Side-chain swaps in a nanobody against a bacterial 8-oxo-dGTP diphosphatase

A surface that mixes aromatic and aliphatic side chains with glutamates and amides poses two demands at once: a binder has to cover the nonpolar groups without stranding the polar ones away from water or a hydrogen-bond partner. The site studied here, on the 8-oxo-dGTP diphosphatase of Alicyclobacillus macrosporangiidus, spread such a mixture across strands, helices and loops. The binder was a nanobody of 115 residues. All structures and binding effects described here were predicted by computation, and none was measured in a laboratory.

Target sequence: MAYALILDEKAQSVLMVQNADNASWTLPGGAVELGETLDRAVVREVYEETGLRIHVGRLVSVHERLWESRQEHVLFFTFTAEILGGEPRIMCPEEISAVEWVSISLANEYLSYHPGGVEALLHAGCPYVDESNME

Starting nanobody: QVQLQESGGGLVQPGGSLRLSCAASGSDFGKLYFGWYRQPPGKQREWVATISTKGNTLYADSVKGRFAISRDNAKNTVYLQMNDLKPEDTAVYYCNANEGEDSSWGQGTQVTVSS

Predicted complex (target, then binder):
Amino acid sequence: MAYALILDEKAQSVLMVQNADNASWTLPGGAVELGETLDRAVVREVYEETGLRIHVGRLVSVHERLWESRQEHVLFFTFTAEILGGEPRIMCPEEISAVEWVSISLANEYLSYHPGGVEALLHAGCPYVDESNME
Amino acid sequence: QVQLQESGGGLVQPGGSLRLSCAASGSDFGKLYFGWYRQPPGKQREWVATISTKGNTLYADSVKGRFAISRDNAKNTVYLQMNDLKPEDTAVYYCNANEGEDSSWGQGTQVTVSS
Repeated sequence: MAYALILDEKAQSVLMVQNADNASWTLPGGAVELGETLDRAVVREVYEETGLRIHVGRLVSVHERLWESRQEHVLFFTFTAEILGGEPRIMCPEEISAVEWVSISLANEYLSYHPGGVEALLHAGCPYVDESNME
Repeated sequence: QVQLQESGGGLVQPGGSLRLSCAASGSDFGKLYFGWYRQPPGKQREWVATISTKGNTLYADSVKGRFAISRDNAKNTVYLQMNDLKPEDTAVYYCNANEGEDSSWGQGTQVTVSS
């Protein structure tokens, strides 16, 4: 799973999406497809959900969930991203029921699995390297 | 599984007010996120408002300033106060409760705004 942390120009709100099936609020993003790098997955998912074109920045978080009852092991990668173009809108209404700028305070509640919230993520980072593009 | 029962719908004139209630049972109310949704005649269900476990709120642009979502954790009840109602607010209103990826829906309550 790969997600984009996108802030508005004033750095007061985070772009979030509501999933139509369970009404949960998440960062825009989703599953990485076979043969796809994490950064390309983020670009694709953000466009498919919101219509935004983005530049992917730093990798700021990796979190992990082990669901033994479902026999699932999921890694979640969160990147900073900047909007290159477009206006946020619902592009896939069968999957996304809302696209909204959410205050950092409320975003921190939906993103409670990130210690220190959005502010900590903005100050975090480690190198992300796509070796296939290192020519 | 959480069980949800909406009430408070009815017929009201334009400019009027209604308060919808959503009674929740069968789960830990304090850990649930709640939302109100509506399905206008012949249209898809649309999101109206959300309230977090801490009481923080978010509203769709079409209802912002007119509707207020609230929760009473002592009564296990969520409310939607609807003011300055318009004919386009006519819909079946649904309550949704969410805990992560698990969600439950109520049966809906009809709101009709007509002169």

Residues were numbered sequentially along each chain, without an antibody numbering scheme. In the starting complex, the nanobody's framework residues Y37 and W47 met target Q18, and W47 also lay against target W25, A98 and E100. Y33 in CDR1 and S52, K54 and N56 in CDR2 gathered around target E109, in a helical stretch. L58 in CDR2 rested on the target's strands, and CDR3 reached target N22 in a loop. Each round tested one nanobody swap against the baseline, meaning the best design up to that point.

Round 1 concerned L58V, which was predicted to hurt binding severely. L58 had rested against target W25 and E100, whereas the valine variant could not be placed on the target with confidence. Valine is one carbon shorter and branches next to the backbone, so it may have lacked the reach to cover this patch. Leucine was kept.

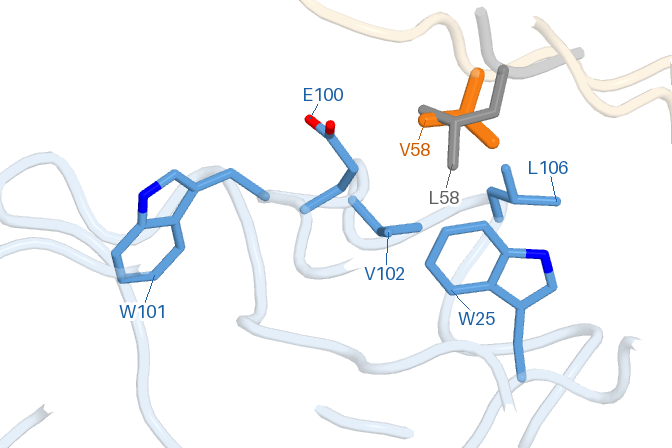
L58V is shown with target W25, E100, W101, V102 and L106, with the old side chain in gray, the new one in orange and target residues in blue. Here and below, any dashes link polar atoms that lie close in one sampled model; the text counts only contacts that most of the models share.

In round 2, the model estimated that Y33R diminished binding. The CDR1 tyrosine had lain against target Y110 and formed a hydrogen bond to the backbone of target E109. Arginine kept the contact with Y110 but lost that bond, and it made no salt bridge with the glutamate. A flexible, charged side chain was probably a poorer neighbour for the target's aromatic ring than a largely nonpolar one. The baseline was unchanged.

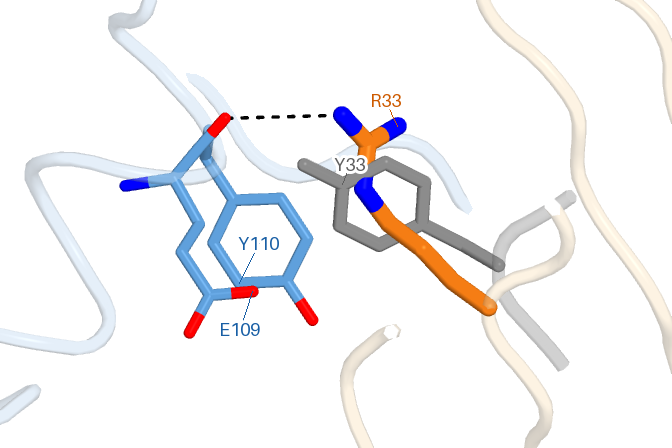
Y33R is shown with target E109 and Y110.

For round 3, the model suggested that T53F left affinity about where it was. T53 in CDR2 had only grazed target E109. Phenylalanine made fuller contact with that residue, and nanobody E101 gained a contact with target W67. The added contacts brought no clear predicted benefit, and the swap was not carried forward.

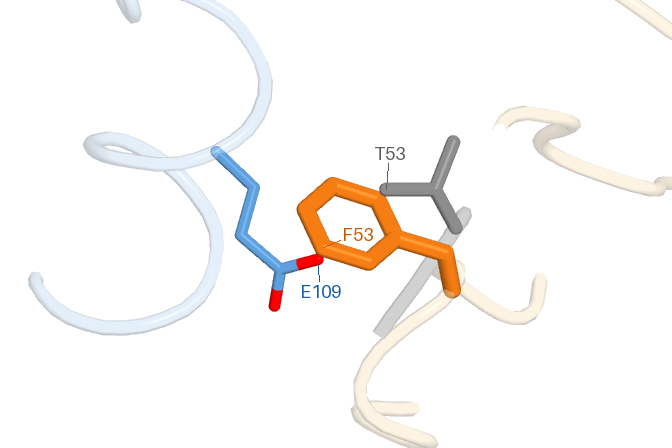
T53F is shown beside target E109.

Round 4 examined L58H, and predicted binding worsened sharply. In place of the leucine's contacts with target W25 and E100, there was no reliable bound arrangement at all. Histidine is not short like valine, but it is flat and more polar, which suggested that this position depended on shape and nonpolar character as well as length. L58 again stayed.

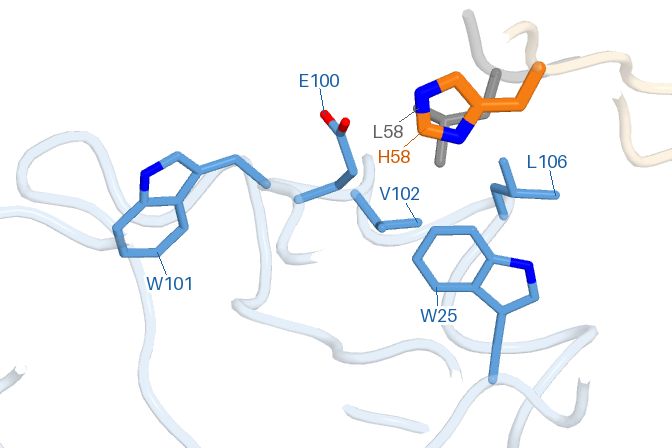
L58H is shown with target W25, E100, W101, V102 and L106.

Computed binding after T50S, in round 5, was stronger. Threonine at this CDR2 position had made only marginal contact with target Q18, W25 and Y110, and the same was true of serine, so the contacts did not explain the gain. One possibility was that removing the methyl group gave the hydroxyl or its neighbours more room to settle. The T50S design became the baseline.

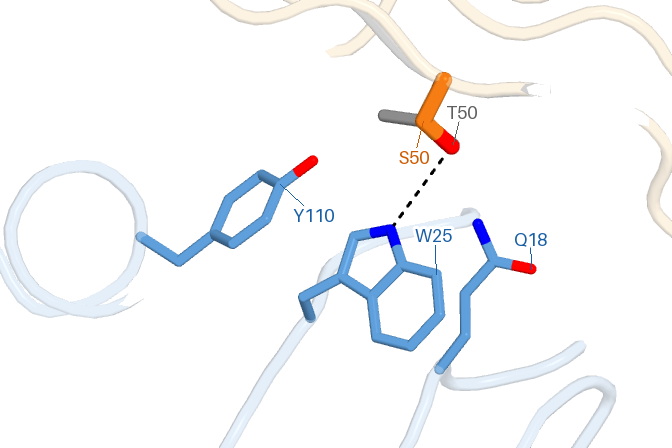
T50S is shown with target Q18, W25 and Y110.

Round 6 turned to N56Y, which hurt modelled binding. N56 had formed a hydrogen bond with target E109. Tyrosine exchanged it for packing along target S105, L106 and E109, while nanobody T53 picked up a hydrogen bond to E109. The broader coverage of the helix apparently did not make up for the loss of a direct polar link from position 56 to the glutamate. The swap was dropped.

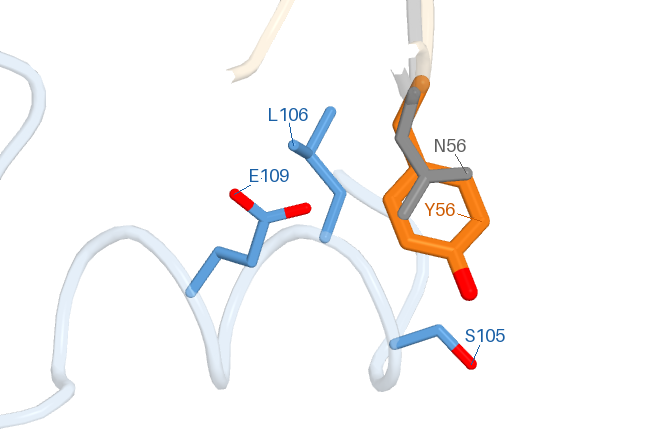
N56Y is shown with target S105, L106 and E109.

The model estimated that Y33L, in round 7, did not appreciably change binding. Like arginine, leucine stayed against target Y110 and gave up the hydrogen bond to the backbone of target E109. Nearby, nanobody S52 gained packing against E109, and both T53 and the backbone of K54 gained hydrogen bonds to it. The tyrosine's bond therefore seemed dispensable when its replacement was nonpolar, although the new CDR2 contacts may have compensated. The baseline retained Y33.

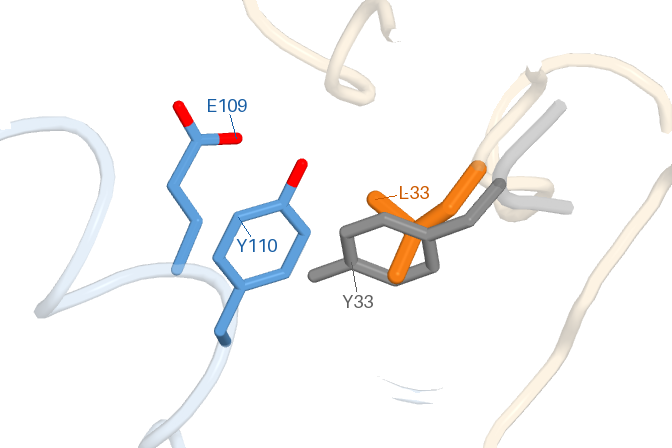
Y33L is shown with target E109 and Y110.

In round 8, the model suggested that Y59F left affinity essentially as before. Both side chains at this CDR2 position scarcely reached target E100. The hydroxyl that was removed had no evident role at the interface, consistent with the neutral result, and the swap was not adopted.

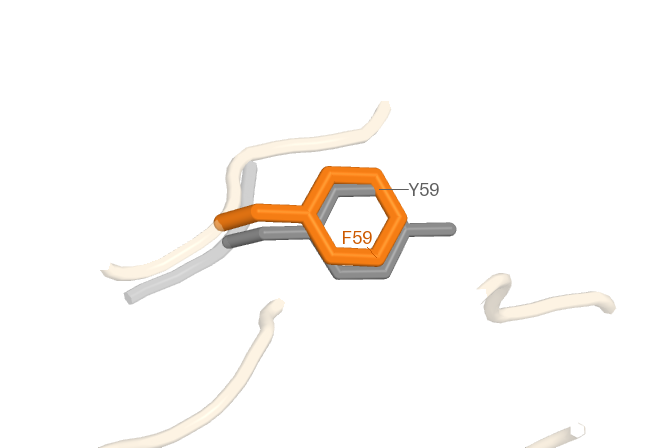
Y59F is shown with no target residue close enough to be drawn.

The swap in round 9 was T53P, and predicted binding improved. Proline, like threonine, only brushed target E109, but the backbone of neighbouring nanobody K54 gained a hydrogen bond to that glutamate. Proline restricts backbone rotation and may have held CDR2 in a shape suited to this bond. An effect on loop shape would also fit the lack of benefit from phenylalanine's extra packing. T53P joined T50S in the baseline.

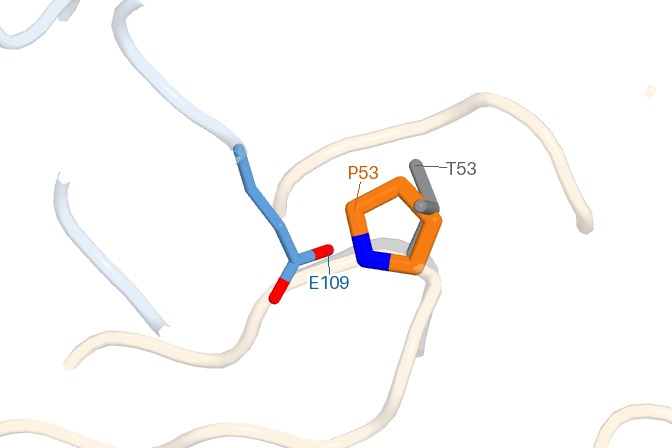
T53P is shown beside target E109.

Predicted binding after S52R, in round 10, was far weaker. S52 had formed a hydrogen bond with target E109, and the arginine variant yielded no dependable complex. Although a positive charge might seem a natural partner for glutamate, the small serine already sat within bonding distance of it. A much longer side chain probably could not fit between CDR2 and the helix. Serine was retained.

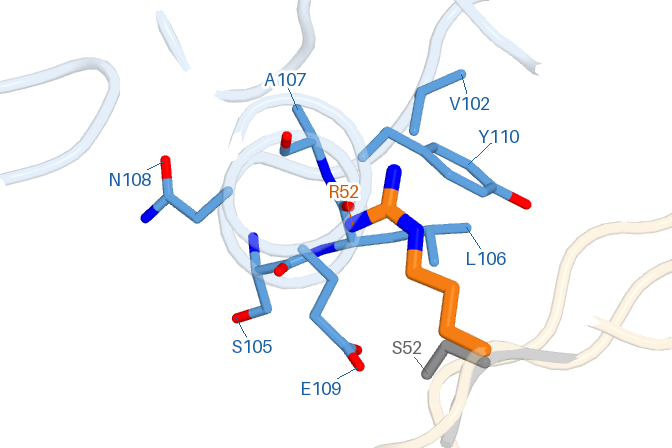
The S52R variant is laid onto the earlier design's pose, with target V102, S105, L106, A107, N108, E109 and Y110.

Round 11 concerned N56R, which made little difference to computed binding. Asparagine had touched target L106 and hydrogen-bonded to target E109. Arginine kept the L106 contact, formed a salt bridge with E109, and added packing and a hydrogen bond at target S105. Elsewhere, nanobody S103 gained a hydrogen bond to the backbone of target N22, while nanobody L58 lost a contact with target V102. Unlike tyrosine, arginine preserved a polar link to E109, which may be why it was tolerated. The baseline kept N56.

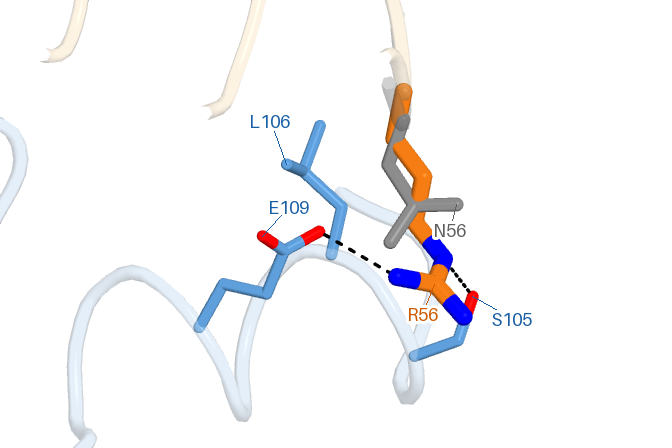
N56R is shown with target S105, L106 and E109.

In round 12, the model estimated that E101D left binding roughly unchanged. In the baseline, this CDR3 glutamate lay against target W67 and formed a salt bridge with target R70. The shorter aspartate lost both contacts and paired with target R65 instead. With two target arginines nearby, one ion pair could apparently stand in for the other. Glutamate stayed in place.

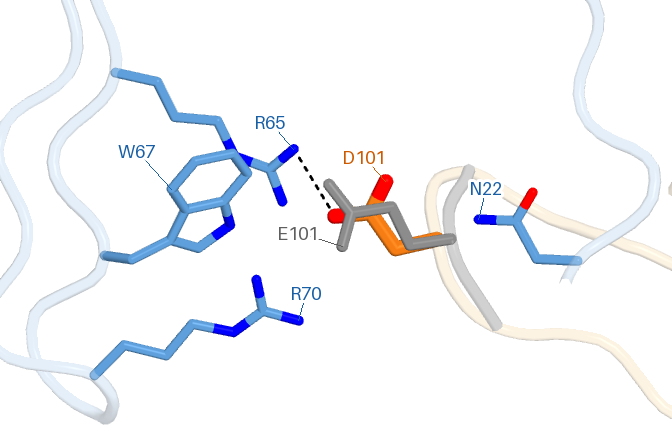
E101D is shown with target N22, R65, W67 and R70.

The model suggested that G55S, in round 13, left affinity near its previous level. Neither glycine nor serine at this CDR2 position made a persistent contact with the target. The loop seemed to accept the small side chain without profiting from it, and the swap was set aside.

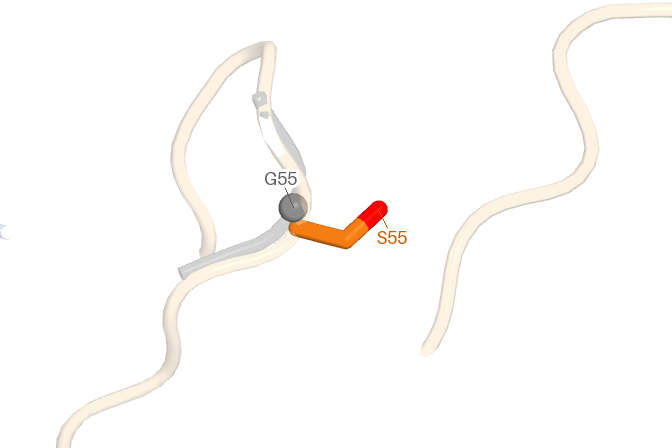
G55S is shown with no target residue near enough to be drawn.

Round 14 examined L58E, and modelled binding worsened greatly. In this baseline, leucine was seated against target W25, E100, V102 and L106, whereas the glutamate variant had no trustworthy placement. The swap would have brought a carboxylate into a largely nonpolar patch and close to the like charge of target E100, both plausible penalties. Leucine was kept.

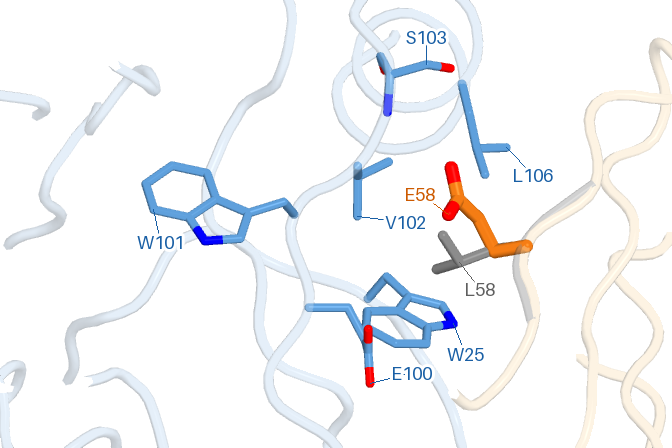
The L58E variant is laid onto the earlier design's pose, with target W25, E100, W101, V102, S103 and L106.

Predicted binding after Y33F, in round 15, was stronger. Phenylalanine preserved the ring's packing against target E109 and Y110 and gave up the hydrogen bond to the E109 backbone. Nanobody S103 also gained a hydrogen bond to the backbone of target N22, and nanobody L58 lost its contact with target V102, but both shifts had accompanied the neutral N56R as well. The likelier explanation was local: the tyrosine hydroxyl may have cost more to remove from water than its bond returned. Y33F was carried forward.

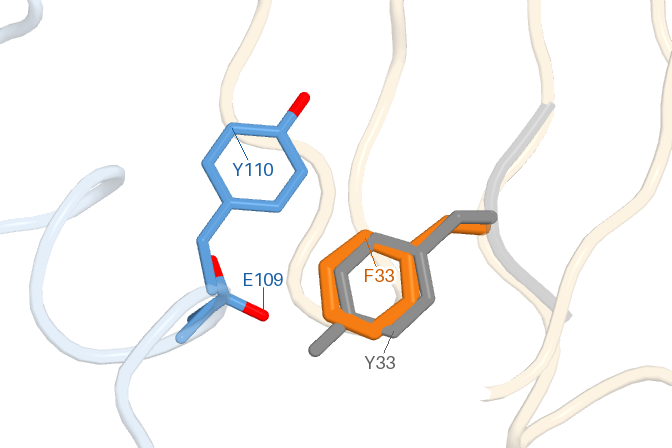
Y33F is shown with target E109 and Y110.

The best design overall combined Y33F, T50S and T53P. It was predicted to bind far better than the starting nanobody, and its interface was modelled with confidence.

Final nanobody: QVQLQESGGGLVQPGGSLRLSCAASGSDFGKLFFGWYRQPPGKQREWVASISPKGNTLYADSVKGRFAISRDNAKNTVYLQMNDLKPEDTAVYYCNANEGEDSSWGQGTQVTVSS

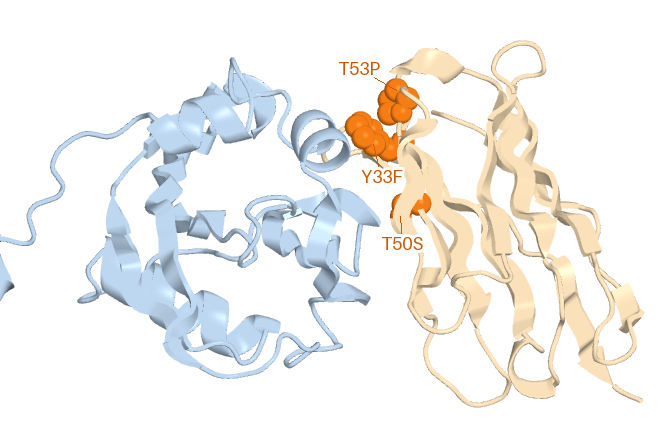
The whole final complex is shown with the target in pale blue, the nanobody in pale orange and the side chains changed by Y33F, T50S and T53P as orange spheres.

On the target's strands, the predictions favored leucine at nanobody position 58, lying against target W25 and E100 and reaching the helical L106. Shorter, polar aromatic and acidic replacements were all strongly disfavored. Serine was preferred to threonine at position 50, and in the final complex it hydrogen-bonded to target W25. Framework residues Y37, W47 and W105 together covered target Q18, A23, W25, A98 and E100, although they were never varied. Nanobody D61, which remained close to the like charge of target E100, was also untested.

Around target E109 and Y110, the predictions favored a nonpolar ring at nanobody position 33 and a set of polar partners for the glutamate. These were a small serine at 52, the backbone of K54 with proline before it, and asparagine or arginine at 56. In CDR3, either acidic residue at 101 served near target R65 and R70, while modest changes at the peripheral CDR2 positions 55 and 59 mattered little. The swaps to avoid, by these predictions, were those that disturbed the leucine at 58, put arginine at 33 or 52, or traded the polar link at 56 for aromatic bulk.